Student: This site features a tryptophan, whose broad ring offers a binder plenty of surface to cover. The target is a Mab-21-like HhH/H2TH-like domain-containing protein from Neognathae, possibly just one domain of it.

Target sequence: MIKRIDLGYFPRGCSPWDRFMVLVAVPPEGPVENLWLESFYRAEVSRLKELDAADSGARQLCLRILNGACKRQPRLHKLGGSPVTHLILHLSDTTSDWAQESLADRFQQVLEELVASLEKGVLPCYFNPKINLFSGLLEEEIDEMGFVLYRAITEPEVLLK

Starting minibinder sequence: GLSKYKKVFDTLLDDEVNEQLKGLKKVFKGKKPKEKVEYLDRYMGVNKFPKASQKRYKKLAEKLKKTDPDDEKAQDKILKEIVKIFNKEEQ

Tutor: That is the target's W17, on a helix with F20 and M21. The binder's first helix runs past it and across the target's R64 and I65 to L160, while its second and fourth helices also reach W17. All structures and binding outcomes here are computed, not measured.

Student: Which direction does predicted binding move with F9L and E16D in the starting binder?

Tutor: Downward. In the first helix, L9 keeps the phenylalanine's contacts with the target's I65, L103, A104 and F107. The shorter D16, however, loses the salt bridge to the target's R64, and the binder settles differently. That bridge is a plausible cause, though the two substitutions are not separated. The starting design remains the current lead.

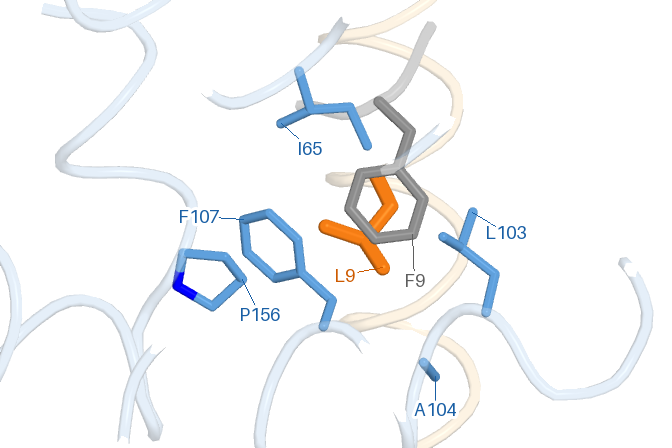
F9L beside the target's I65, L103, A104 and F107, with the old side chain gray, the new one orange and target residues blue. Each close-up shows one of several predicted models, with close polar atoms joined by dashes; the text counts only contacts that most of the models share.

Student: Up, down or flat: how do D15N and L24R affect predicted binding?

Tutor: Far down, with no reliable placement of the binder. In the current lead, D15 pairs with the target's R72, and L24 lies against the target's W17 and F20. Removing one charge and pushing another into an aromatic patch could each do harm. Neither is kept.

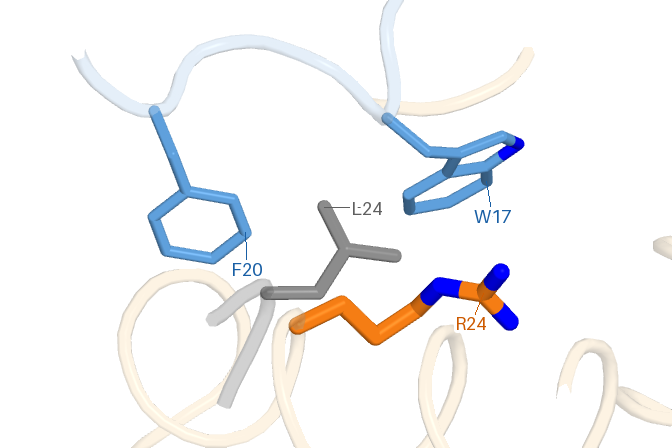
L24R with the target's W17 and F20.

Student: Does predicted binding rise after Q20F and I82V?

Tutor: No, it stays about flat. The binder's Q20 touches the target's W17, and phenylalanine adds the target's P16 and F20, but the binder's V27 loses the target's M21. Position 82, in the fourth helix, makes no lasting contact either way. Extra contact need not bring a gain, and the current lead stands.

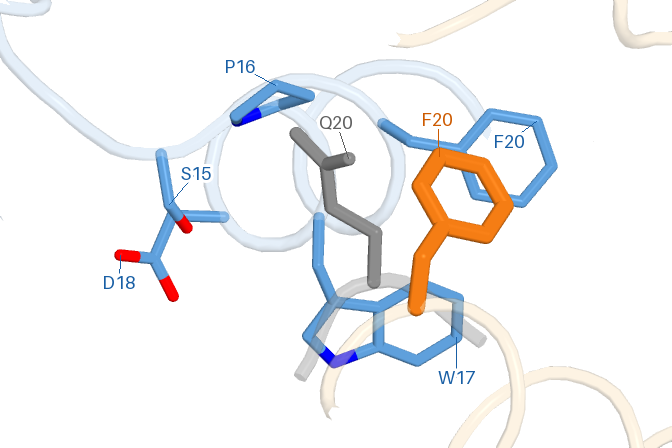
Q20F near the target's P16, W17 and F20.

Student: Which way does the prediction move with T11V and K88L?

Tutor: Essentially nowhere. Valine is shaped much like threonine and rests on the same target residue, L160, which suggests the hydroxyl matters little. Position 88 stays clear of the target before and after. The binder sits somewhat differently, but neither substitution is adopted.

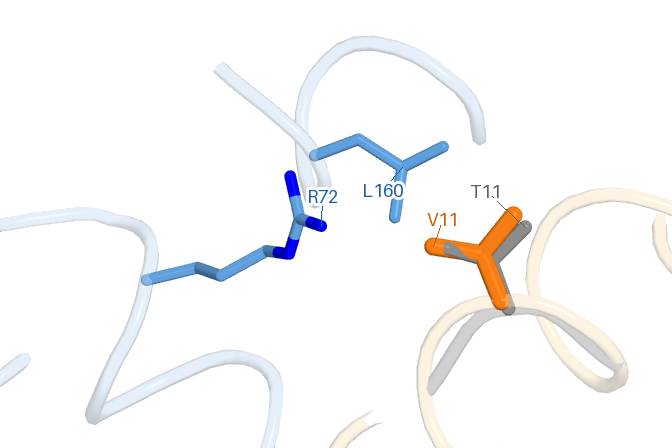
T11V with the target's R72 and L160.

Student: Is predicted binding up, down or flat with F9A and E90P?

Tutor: Up. Of the phenylalanine's partners, alanine retains only the target's I65, but the binder repositions. Its G1 makes a backbone hydrogen bond with the target's A104, its L2 reaches L103, and its Y5 reaches L111. In the final loop, proline gives up a contact with the target's Q60 but removes a negative charge near the target's D52. Better seating, less repulsion or both may explain it. This design becomes the current lead.

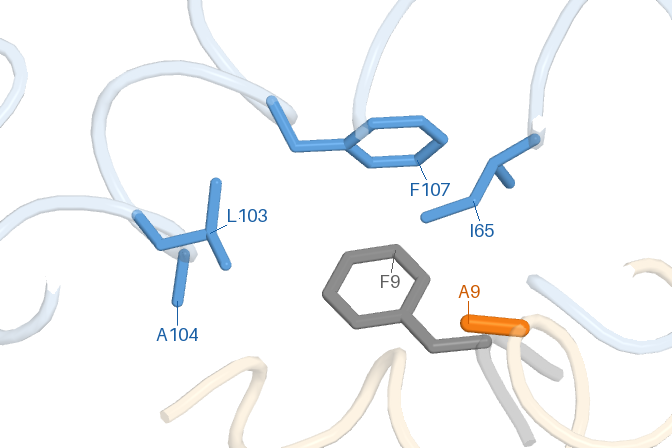
F9A with the target's I65, L103, A104 and F107.

Student: Does binding rise in the prediction after G23M and V83I?

Tutor: Yes, it rises. In the first helix, G23 has no side chain to offer, whereas methionine reaches the target's M21. In the fourth, V83 only grazes the target's W17, and isoleucine lies properly against it. Both add nonpolar contact on the same target helix, so they may share the credit. Both are carried forward.

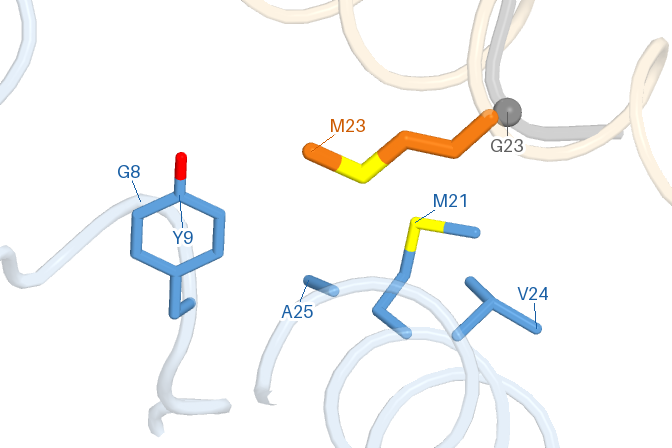
G23M beside the target's M21, V24 and A25.

Student: Where do V8Y and E19W send predicted binding?

Tutor: Sharply downward, and the model cannot place the binder with confidence. The binder's V8 nestles among the target's P156, E157, L159 and L160, where tyrosine may be too large. Tryptophan also cannot replace the salt bridge from the binder's E19 to the target's K71. The current lead stays.

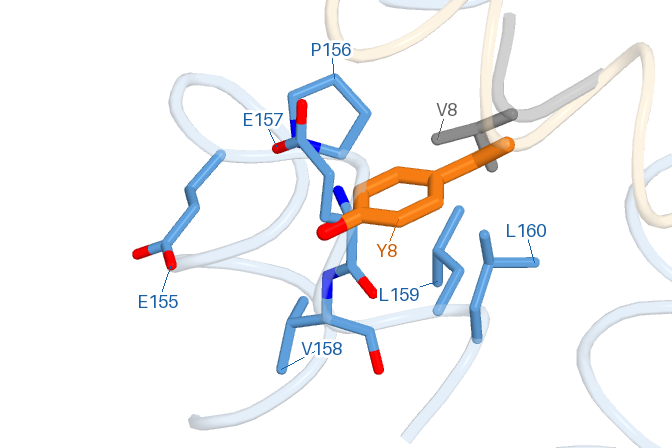
V8Y, laid onto the earlier design's pose, among the target's P156, E157, L159 and L160.

Student: Up, down or flat for predicted binding with I83F and E89L?

Tutor: Down by a lot. F83 still meets the target's W17, and L89, in the final loop, makes a new contact with the target's P16. But the binder's M44 loses W17, and its G1 and L2 lose the target's A104 and I65. Perhaps the larger ring disturbs the fit around the tryptophan, though L89 could contribute. Both are dropped.

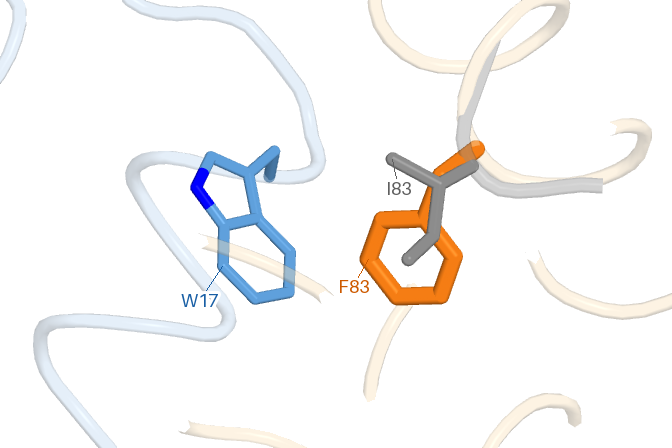
I83F beside the target's W17.

Student: Is binding predicted to rise after A9R and I83V?

Tutor: No, it falls. R9 still touches the target's I65, but brings a charge to a nonpolar spot, and V83 offers the target's W17 less surface. The binder's K4 now hydrogen-bonds to the target's Q108 in place of the binder's Y5, and G1 loses its backbone bond. A new salt bridge from the binder's K7 to the target's E157 apparently does not compensate. We keep the current lead.

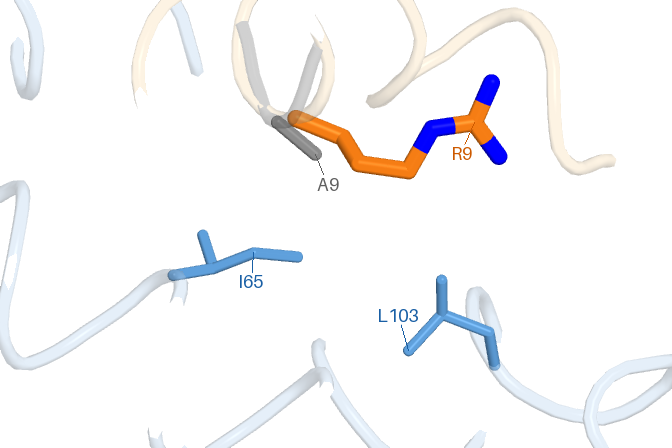
A9R with the target's I65 and L103.

Student: Which direction does computed binding take with E16M and M44E?

Tutor: Steeply downward. M16 still lies along the target's R64 but cannot form a salt bridge. In the second helix, M44 covers the target's W17 and F20, and glutamate abandons both as the binder moves. Each substitution seems mismatched: one takes a charge away from an arginine, and the other offers a charge to aromatic rings. Neither is retained.

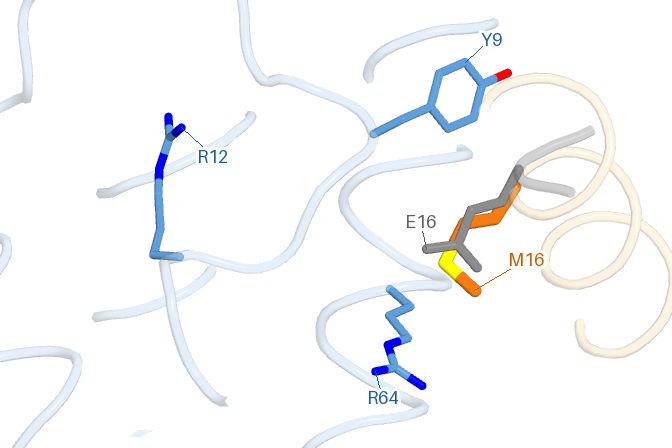
E16M with the target's Y9, R12 and R64.

Student: Do Q20W and Q91K leave predicted binding up, down or flat?

Tutor: Down. Tryptophan keeps the glutamine's contact with the target's W17 and adds the target's F10 and M21. At the binder's tip, Q91 only brushes the target, whereas lysine gains a salt bridge and a backbone hydrogen bond with the target's D52. These contacts look favorable and do not explain the decline. The current lead is unchanged.

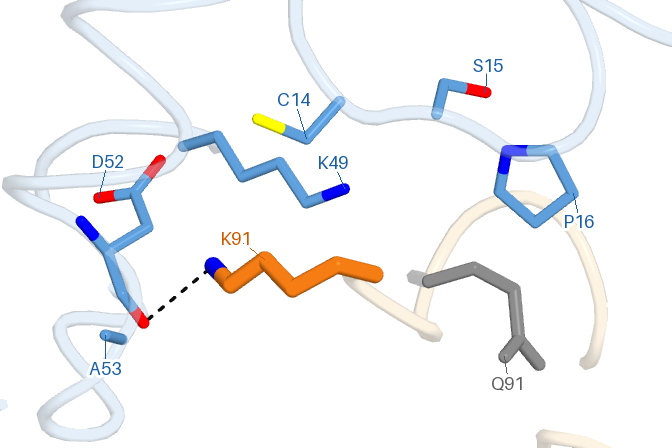
Q91K near the target's C14, S15, P16, K49 and D52.

Student: Does computed binding rise with K4F and E16D?

Tutor: No, it falls heavily, leaving no trustworthy arrangement to inspect. In the current lead, K4, in the opening loop, hydrogen-bonds to the backbone of the target's I153, and E16 pairs with the target's R64. Every design replacing E16 has fared worse, which hints that both its length and its charge matter, but each carries a second substitution. This pair is discarded.

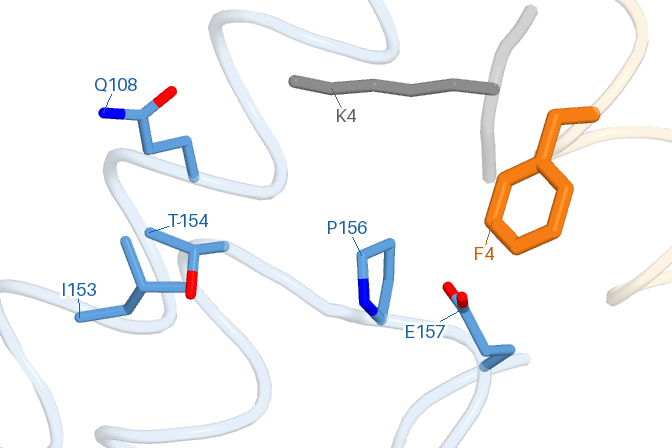
K4F near the target's Q108, I153, P156 and E157.

Student: Which way is binding expected to move with L13M and Q91M?

Tutor: Strongly downward. M13 keeps leucine's contacts with the target's L61, R64 and I65, and M91 settles against the target's S15. Meanwhile, the binder's G1 and L2 lose the target's A104, I65 and L103. Branched leucine may seat the first helix better than flexible methionine, but the local contacts leave the size of the drop unexplained. The current lead holds.

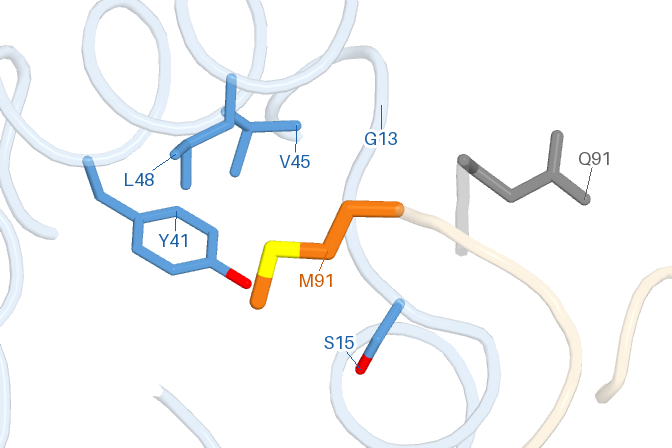
Q91M, with the old binder laid onto the new pose, near the target's S15, Y41, V45 and L48.

Student: Up, down or flat: what is predicted for L40F and Y43N?

Tutor: Up. Both sit in the second helix. Although Y43 meets the target's F20 and V24 in the starting design, neither position has a persistent contact in the current lead. Afterward, F40 still has none, and N43 only skims the target's P16. The contacts do not account for the gain, which might come from packing within the binder. This design becomes the current lead.

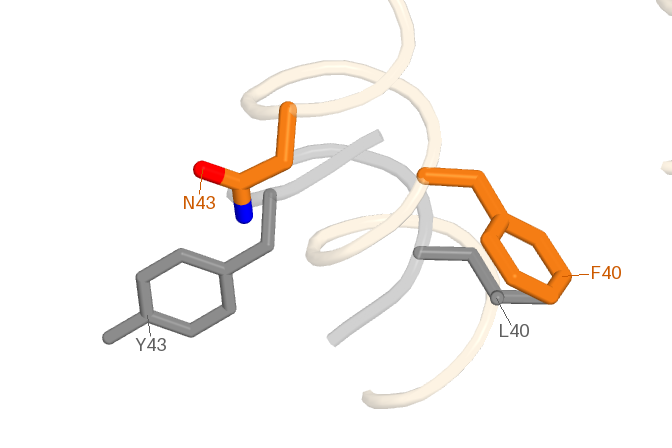
Y43N and L40F, with no target residue close enough to be drawn.

Student: Does predicted binding rise after L2P and K22L?

Tutor: No, it falls a long way. The binder's L2 only lightly meets the target's A104, proline loses even that, and position 22 stays off the target. Nearby, the binder's K4 and Y5 lose their hydrogen bonds to the target's I153 and Q108, and Y5 leaves L111. Proline may constrain the opening loop unfavorably, although K22L cannot be excluded. Neither is kept.

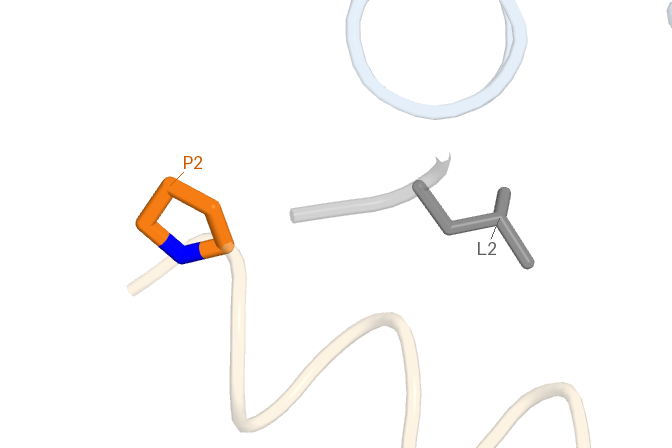
L2P, with the old binder laid onto the new pose and no target residue close enough to be drawn.

Student: Which design comes out best overall?

Tutor: The one carrying F9A, G23M, L40F, Y43N, V83I and E90P. Its modelled interface is confident, and it is predicted to bind far better than the start.

Final binder sequence: GLSKYKKVADTLLDDEVNEQLKMLKKVFKGKKPKEKVEYFDRNMGVNKFPKASQKRYKKLAEKLKKTDPDDEKAQDKILKEIIKIFNKEPQ

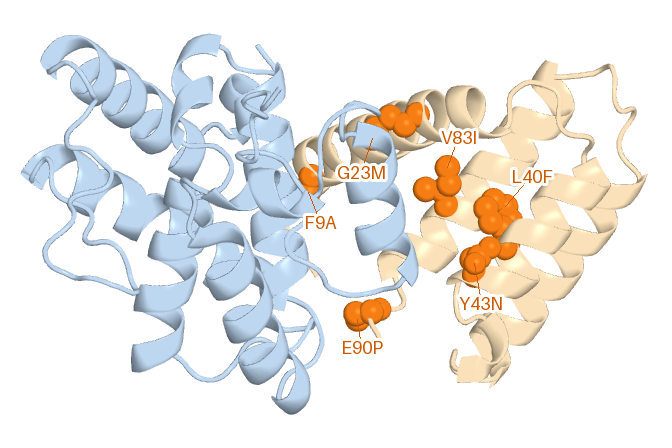
The whole final complex, with the target pale blue, the binder pale orange and side chains that differ from the start as orange spheres.

Student: What does this target want from a binder?

Tutor: The predictions favor nonpolar cover around the target's W17, F20 and M21, supplied by the binder's M23, L24, V27, M44, I83 and F86. Along the first helix, they favor Y5 hydrogen-bonding to the target's Q108 and I153, compact V8 by the target's P156, and small A9 with L12 and L13 against the target's I65. They also favor acidic D15, E16 and E19 facing the target's R72, R64 and K71, respectively.

Because the substitutions come in pairs, the warnings are inferences. Avoid charges at binder positions 9, 24 and 44, large rings at 8 and 83, and anything that breaks those salt bridges or unseats the opening loop. Extra contacts at 20 or 91 bring no predicted gain in these designs, so judge a substitution by how the whole binder sits.